Residue replacements in a minibinder against a DUF1273 domain-containing protein

The target was a DUF1273 domain-containing protein from Eubacteriales.

Target sequence: MRTTTVSFFGHRQMKAPLQTEQNLEKIISHLLQENDFIEFLVGRNGEFDQIVSSTIRKCKRQIRNDNSVLIWVMPYSTAEYRNNKRSFLSYYDEIEICEQAAAAHYKAAFQIRNRAMVDRSDLVILYIDHSYGGAYQTFQYVKKIGKKHINIAESDDSFSQLYHFPSYTIP

Starting binder sequence: MIRFRIRVRNAGRPPLSEEIRRAIEEALRRELKRLGPENLEEFKEVLEKLAKELPNVRLYPKERNGVIIVYVFYLED

Predicted complex (target, then binder):
């Protein structure tokens, strides 16, 4: 049984949201078709996160809805979450609070959450087109630890790169 | 016996009734306790066997924080 954990990170504001959605749709559809089970780890911290979450939900409806879970990973609990838990669970399949992040100073919490998501992932998908911000800091961590990743902000004509990433089965 | 939790998900239409959800969960819990897998690999083997006997169900184990989460996707027949 081939199982995979994939996390996503990108900028809070997106220059090309429609093209980004199209690229994500191809990658996510491939993942759903090529794996027995997938955990998708997402945040809720900007435009890229929203595009990822909506695209995963679309692909699950259109391609295959029985082999993946969409998990929102929070750095800590908020009143908004607690007051609207049912609504969030109608959108996400599961919601997690990262305990390491929740125990940290709030200014560090999002980076600790991001690193925990990267650490448990077999593949990290990113949209990074500039060298600053929280998503860029996460990208630096991904490269530092040698985690397998795809930065979809690179050339749109890198079509072969999008279709040739390897199986994530661990021997 | 290894710790586990069962999460039943609706994979199709119509929506999964609470009665069917509870029946699936209880049946799986009973079988897992009866077979008594003692480690993650035995747990995966038991789930694979049970999946062959339940054609309308897909079972996926994932370990998280010392607990196995069993995702159960119920398929419309």
């Amino acid at each position: 049984m081939r199982t995979t954990t994939v996390s996503f990170f990108g900028h809070r504001q997106m220059k090309a949201p429609l093209q980004t959605e199209q690229n994500l749709e191809k990658i996510i559809s491939h993942l759903l078709q090529e794996n027995d089970f997938i955990e998708f780890l997402v945040g809720r911290n900007g435009e890229f996160d929203q595009i990822v979450s909506s695209t995963i939900r679309k692909c699950k409806r259109q391609i295959r809805n029985d082999n993946s879970v969409l998990i929102w990973v929070m750095p800590y609990s908020t009143a908004e979450y607690r007051n609207n838990k049912r609504s969030f669970l109608s959108y996400y399949d599961e919601i997690e609070i990262c305990e390491q992040a929740a125990a940290a100073h709030y200014k560090a919490a999002f980076q600790i959450r991001n690193r925990a998501m990267v650490d448990r992932s077999d593949l990290v998908i990113l949209y990074i087109d500039h060298s600053y911000g929280g998503a860029y800091q996460t990208f630096q961590y991904v490269k530092k630890i040698g985690k397998k990743h795809i930065n979809i902000a690179e050339s749109d004509d890198s079509f072969s790169q999008l279709y040739h990433f390897p199986s994530y089965t661990i021997p | 016996m290894i710790r586990f939790r069962i999460r039943v998900r609706n994979a199709g239409r119509p929506p999964l009734s609470e009665e069917i959800r509870r029946a699936i969960e209880e049946a799986l819990r009973r079988e897992l306790k009866r077979l008594g897998p003692e480690n993650l690999e035995e747990f995966k083997e038991v789930l694979e066997k049970l999946a062959k006997e339940l054609p309308n169900v897909r079972l996926y184990p994932k370990e998280r924080n010392g607990v196995i989460i069993v995702y159960v996707f119920y398929l419309e027949d």

All structures and outcomes were computed predictions, and none was confirmed by experiment.

Round 1 made Arg7Lys in the starting design, which served as the reference until improved upon. Arg7, on the binder's first strand, only grazed target Glu94. Predicted binding under the replacement was preserved, and the reference stayed. Lys7 rested against Glu94 and formed a salt bridge with it, but either positive side chain seemed adequate beside this carboxylate.

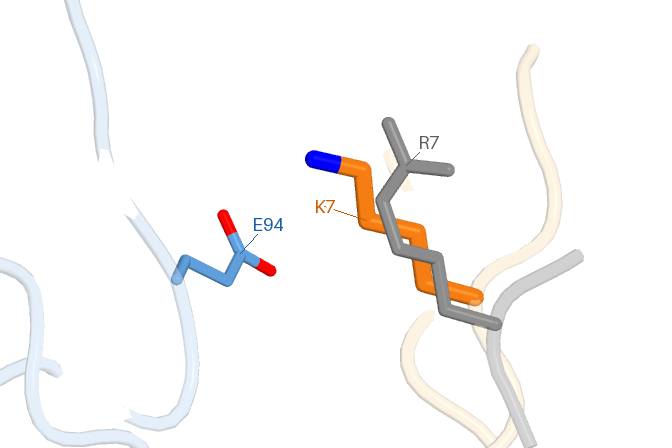
Arg7Lys beside target Glu94, with the old side chain in gray, the new one in orange and the target in blue. Throughout, dashed lines are the polar contacts of just the one model drawn; the discussion ignores those that don't recur across predictions.

Round 2 tested Phe73Leu on the third strand, where the binder's ring lay against target Phe37 and Asp66. Relative to the reference, predicted affinity was lowered, and the replacement was dropped. The binder could not be placed reliably. Leucine is hydrophobic but lacks a flat aromatic face, which this site may require.

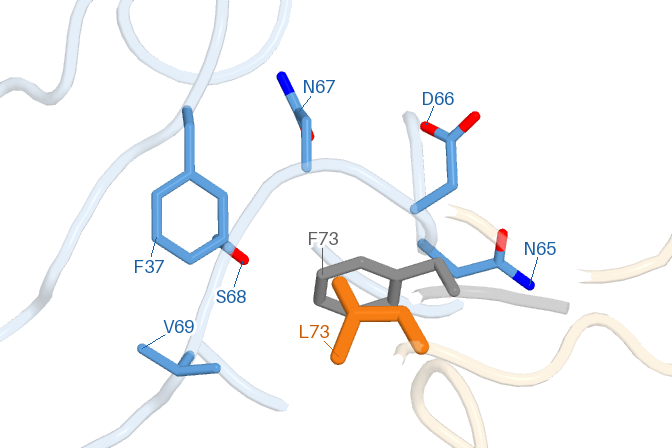
Phe73Leu with target Phe37 and Asn65 through Val69.

Round 3 made Phe73His at the same contact with target Phe37 and Asp66. In its presence, modelled binding appeared greatly diminished, and Phe73 was retained. No dependable bound arrangement emerged. A ring alone was apparently insufficient, perhaps because histidine is smaller and more polar than phenylalanine.

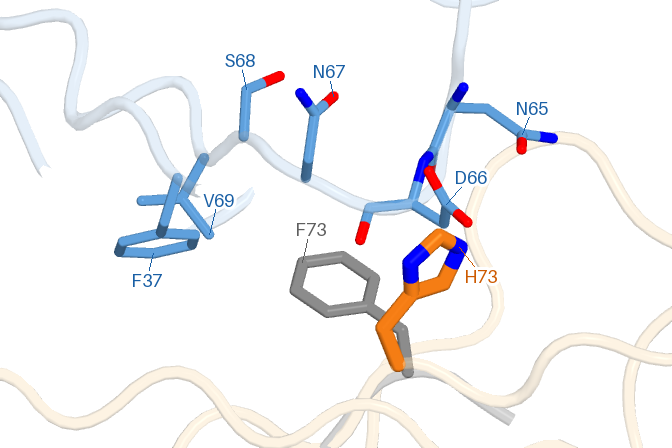
Phe73His laid onto the earlier design's pose, with target Phe37 and Asn65 through Val69.

Round 4 combined Gly12Asn + Arg64Pro + Phe73Met. Binder Gly12, in a loop, brushed target Asn65, and binder Phe73 met target Phe37 and Asp66. Binder Arg64, on the second strand, formed salt bridges with target Glu39, Glu94 and Glu96 and lay against the like-charged target Arg120. Here the combination lowered predicted binding and was discarded. The binder's placement was uncertain. Proline removes the charge and can disrupt a strand, and methionine removes the ring, but the individual effects could not be separated.

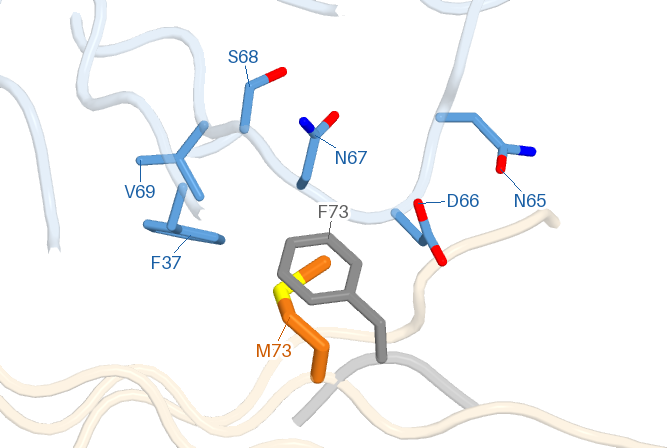
Phe73Met with target Phe37 and Asn65 through Val69.

Round 5 introduced Pro14Gly at a binder loop position with no persistent target contact. Computed binding under this replacement was improved, and the variant became the reference. Gly14 did not engage the target either, although binder Glu48 now touched target Met1. A more flexible loop may have let the binder settle differently, but no local contact explained the gain.

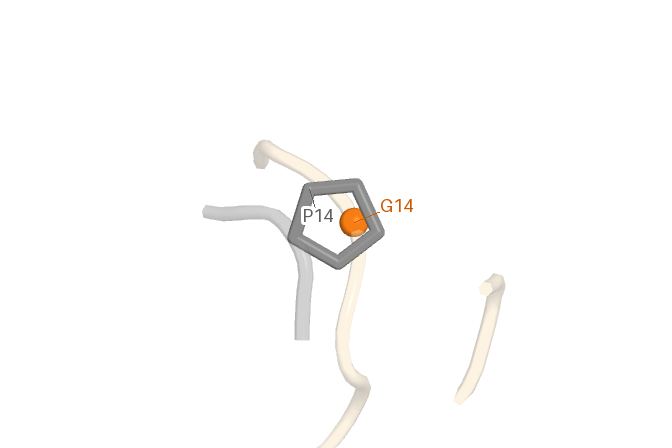
Pro14Gly, with no target residue close enough to be drawn.

Round 6 combined Arg7His + Arg58Tyr + Phe73Ile. Binder Arg7 formed a salt bridge with target Glu94, and Arg58, on the binder's second strand, formed one with target Asp66. Binder Phe73 contacted target Phe37, Asp66 and Asn67. Expected affinity fell far below that of the reference, which was kept. The variant had no trustworthy pose. Losing positive charges along with the ring plausibly suited this acidic surface poorly, though no single replacement could be blamed.

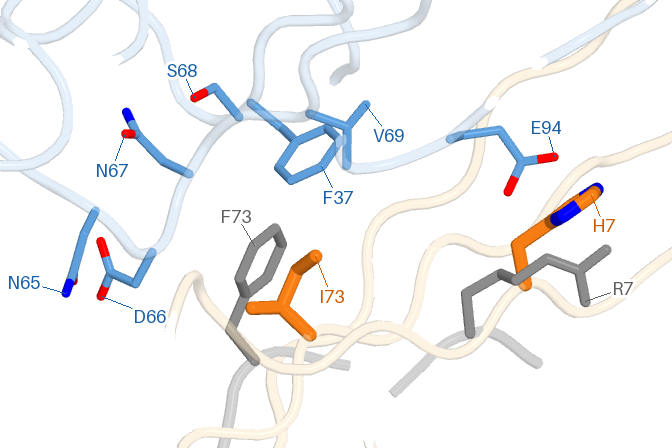
Phe73Ile and Arg7His with target Phe37, Asn65 through Val69, and Glu94.

Round 7 applied Phe73Leu to the reference carrying Gly14, in which the ring touched target Phe37, Asp66 and Asn67. With leucine present, predicted binding appeared sharply diminished, and the replacement was not kept. The complex again could not be modelled with confidence. Agreement across both backgrounds supported a preference for a large, nonpolar ring here.

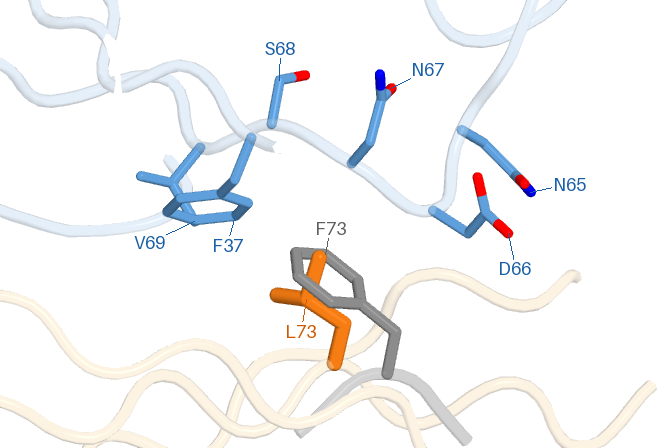
Phe73Leu shown with target Phe37 and Asn65 through Val69.

Round 8 made Arg9His on the binder's first strand. The arginine lay against target Asp93, pairing with its charge and hydrogen bonding to its backbone. Here the replacement raised modelled binding and was carried forward. His9 contacted target Val69, Asp93 and Glu94 and formed a hydrogen bond with Glu94. Binder Tyr60 gained a hydrogen bond to the backbone of target Asp66, binder Tyr71 gained one to target Glu39, and binder Phe73 reached target Val69, while binder Arg64 stopped packing against target Glu96. The compact ring probably allowed a closer fit that outweighed the lost salt bridge.

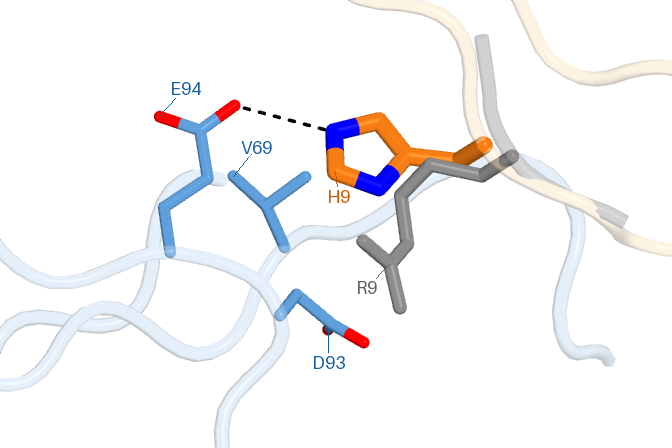
Arg9His with target Val69, Asp93 and Glu94.

Round 9 tested Tyr60Met on the binder's second strand. The tyrosine touched target Met1, Asp36, Phe37 and Asn67 and hydrogen bonded to the backbone of target Asp66. Predicted binding under the replacement was impaired, so Tyr60 stayed. Methionine kept the contacts with Met1, Asp36 and Phe37 but lost Asn67 and the hydrogen bond. Binder Arg58 traded its salt bridge for hydrogen bonds to the backbones of target Asp36 and Asp66, and binder Glu48 and Pro61 left target Met1. A flexible nonpolar chain apparently reproduced only part of tyrosine's role.

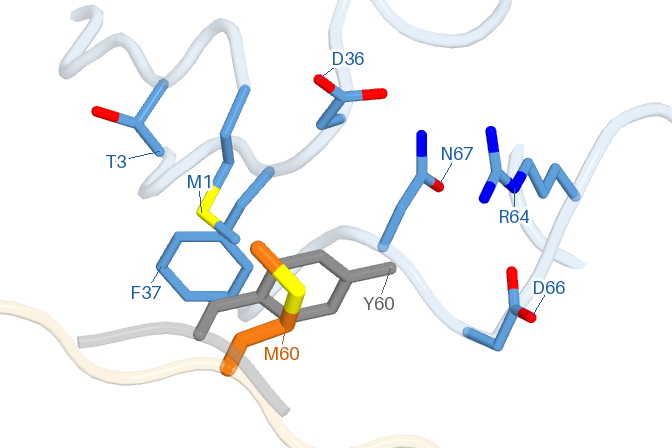
Tyr60Met with target Met1, Thr3, Asp36, Phe37, Arg64, Asp66 and Asn67.

Round 10 made Tyr60Leu, replacing the same ring and its hydrogen bond to target Asp66. Against the reference, computed affinity was greatly lowered, and the variant was set aside. Leu60 reached only target Met1 and Phe37, and the surrounding contacts rearranged much as they had with methionine. The shorter, branched side chain probably covered even less of the site.

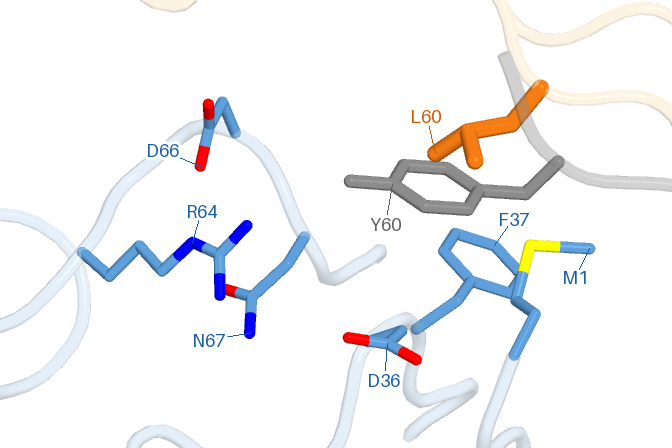
Tyr60Leu with target Met1, Asp36, Phe37, Arg64, Asp66 and Asn67.

Round 11 introduced Ala11Asp in a binder loop. The alanine nestled against target Asn65 and Asp66, and its backbone hydrogen bonded to Asn65. In the presence of aspartate, predicted binding appeared diminished, and Ala11 was retained. The backbone hydrogen bond survived, but the packing disappeared. A carboxylate beside target Asp66 was likely repelled where a methyl group had fitted.

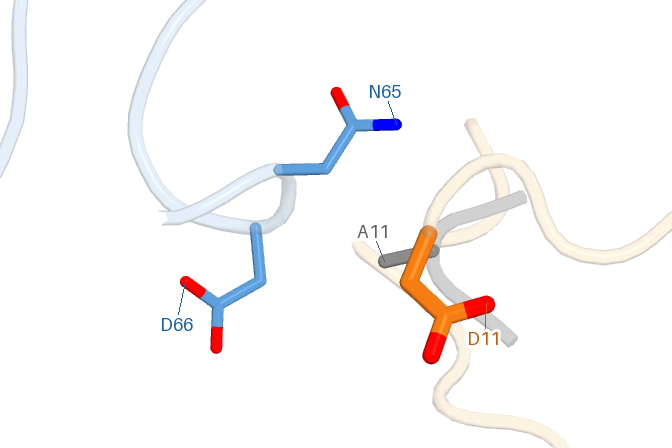
Ala11Asp with target Asn65 and Asp66.

Round 12 tested Arg58Tyr alone. Binder Arg58 lay along target Asp66 and formed a salt bridge with it, despite the nearby positive charge of target Arg64. Here the replacement lowered expected binding and was dropped. Tyr58 still touched Asp66 but could not pair with its charge. Binder Ala11, Glu48 and Tyr60 also lost packing against target Asn65, Met1 and Asp36, respectively. The salt bridge seemed to be worth more than any relief from charge repulsion.

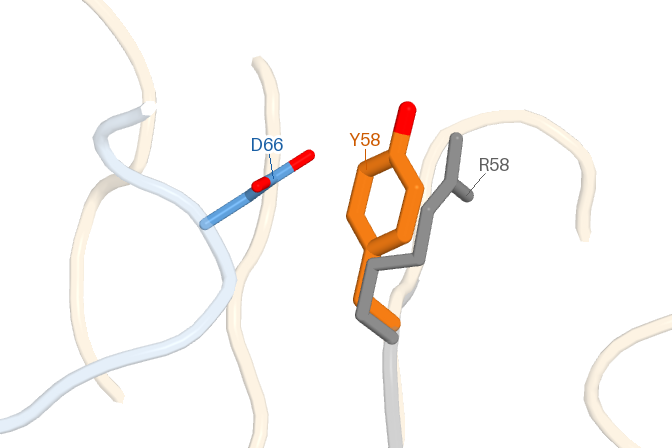
Arg58Tyr with target Asp66.

Round 13 made Tyr60Asp, at the tyrosine that spanned target Met1, Asp36, Phe37 and Asn67 and bonded to the backbone of target Asp66. Modelled binding under this replacement was severely impaired, and the reference stood. The binder shifted, with Asp60 touching target Met1 and Arg2 and hydrogen bonding to target Thr3. Binder Arg7 lost its salt bridge and approached target Arg120, binder His9 moved from target Asp93 to Glu39, and binder Ala11 lost its hydrogen bond. A small acid probably could neither replace the ring nor sit comfortably near target Asp36 and Asp66.

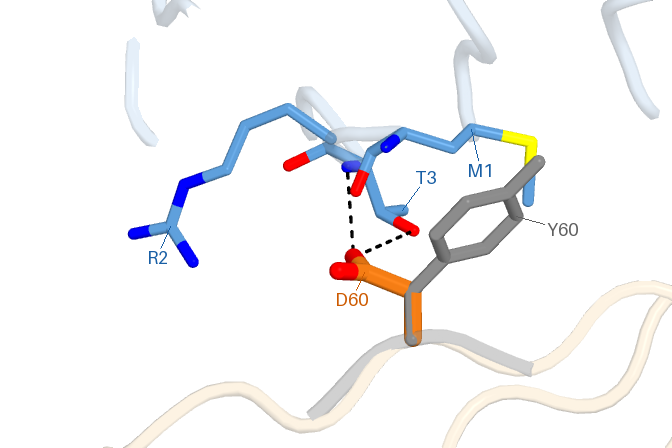
Tyr60Asp with target Met1, Arg2 and Thr3, the old binder laid onto the new pose.

Round 14 combined Arg7Lys + Pro15Leu + Lys62Val. Binder Arg7 paired with target Glu94, Pro15 sat in a binder loop without lasting target contact, and Lys62, on the binder's second strand, touched target Thr3 and Glu39. Predicted affinity was raised relative to the reference, and all three replacements were carried forward. Lys7 kept the salt bridge and added packing against Glu94, Leu15 remained unengaged, and Val62 lay against target Phe37 and Glu39. Binder Arg64 gained a hydrogen bond to target Thr5, while binder Glu48 and Phe73 lost contact with target Met1 and Asn67, respectively. Valine suits strands and may have extended the hydrophobic patch. Arg7Lys alone had been neutral in an earlier background, but the source of the gain was not isolated.

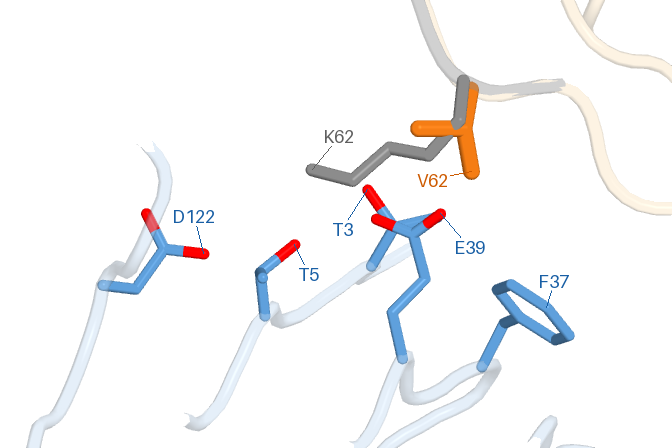
Lys62Val with target Thr3, Thr5, Phe37, Glu39 and Asp122.

Round 15 introduced Arg3Pro in a loop near the binder's amino terminus, where the arginine had no consistent target partner. With proline present, computed binding appeared essentially unaffected, and the reference was unchanged. Pro3 found no partner either. Binder Glu48 regained target Met1 and binder Arg64 lost its bond to target Thr5, apparently with little net consequence.

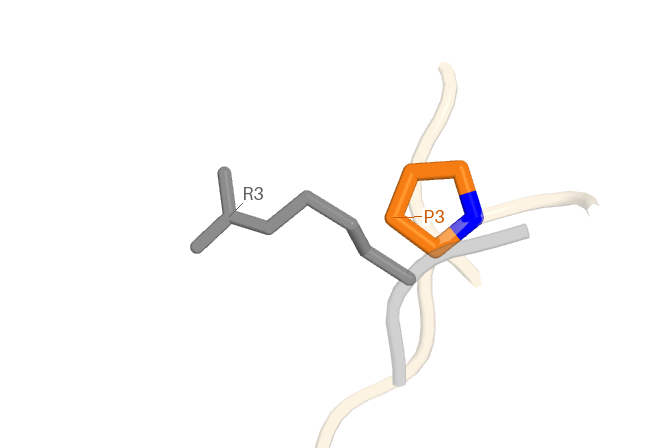
Arg3Pro, with no target residue near enough to be drawn.

Round 16 made Asn39Ser at another binder loop position lacking stable target contact. Here the replacement kept predicted binding about steady and was not adopted. Ser39 stayed out of the interface, which probably explained the tolerance. Binder Arg64 exchanged its bond to target Thr5 for a salt bridge with target Glu96, and binder Tyr71 added packing against target Glu39.

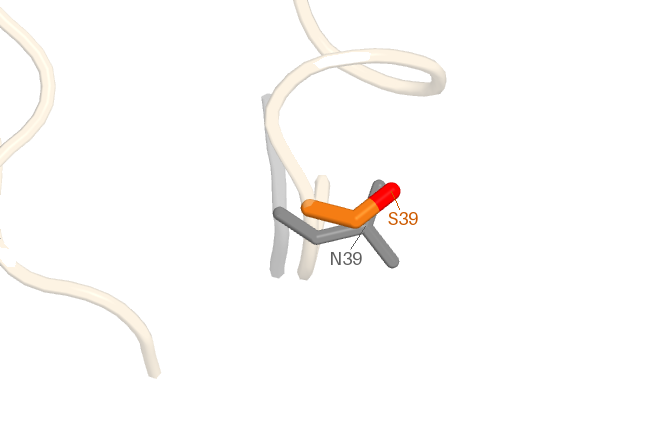
Asn39Ser, with no target residue within drawing range.

Round 17 combined Gly12Ser + Leu28Val + Leu32Ile, the first in a binder loop and the others in its first helix. None of the original residues regularly touched the target. Expected binding under the combination was preserved, and the reference stayed. The new residues formed no lasting contacts, and binder Arg64 again lost its bond to target Thr5, suggesting that this bond was dispensable.

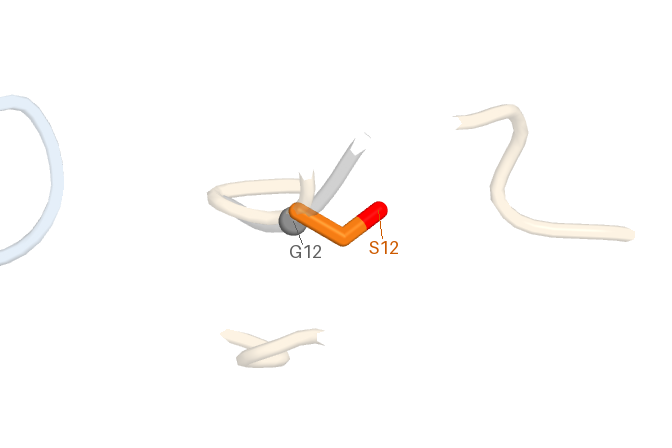
Gly12Ser, with no target residue close enough to be shown.

The best design was that of round 14, carrying Arg7Lys + Arg9His + Pro14Gly + Pro15Leu + Lys62Val. Its predicted binding was far better than that of the starting design, and its interface was modelled with confidence.

Final binder sequence: MIRFRIKVHNAGRGLLSEEIRRAIEEALRRELKRLGPENLEEFKEVLEKLAKELPNVRLYPVERNGVIIVYVFYLED

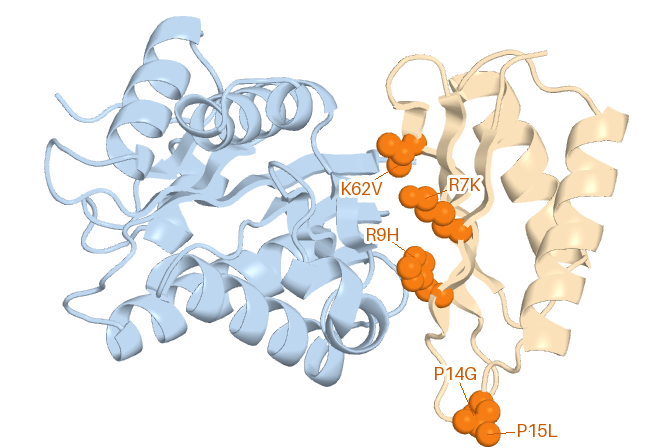
The final complex, with the target in pale blue, the binder in pale orange and the side chains that differ from the start as orange spheres.

Overall, the predictions favored a binder sheet presenting Tyr60, Tyr71 and Phe73 around target Phe37. Binder position 60 did best with tyrosine's ring and hydrogen bonding capacity, and position 73 with a large nonpolar ring. Binder Tyr71 and Arg64 both engaged target Glu39, although neither was tested alone. Around this core, the favored binder had a positive side chain at position 7 facing target Glu94, histidine at 9 against target Val69, Asp93 and Glu94, a small neutral alanine at 11, and arginine at 58 paired with target Asp66. Glycine at binder position 14 seemed to help indirectly, while leucine at 15 and valine at 62 were supported only as part of a combination. The predictions argued against aliphatic or smaller polar residues at binder positions 60 and 73, loss of the positive charge at 58, and acidic side chains at 11 or 60, near target Asp66.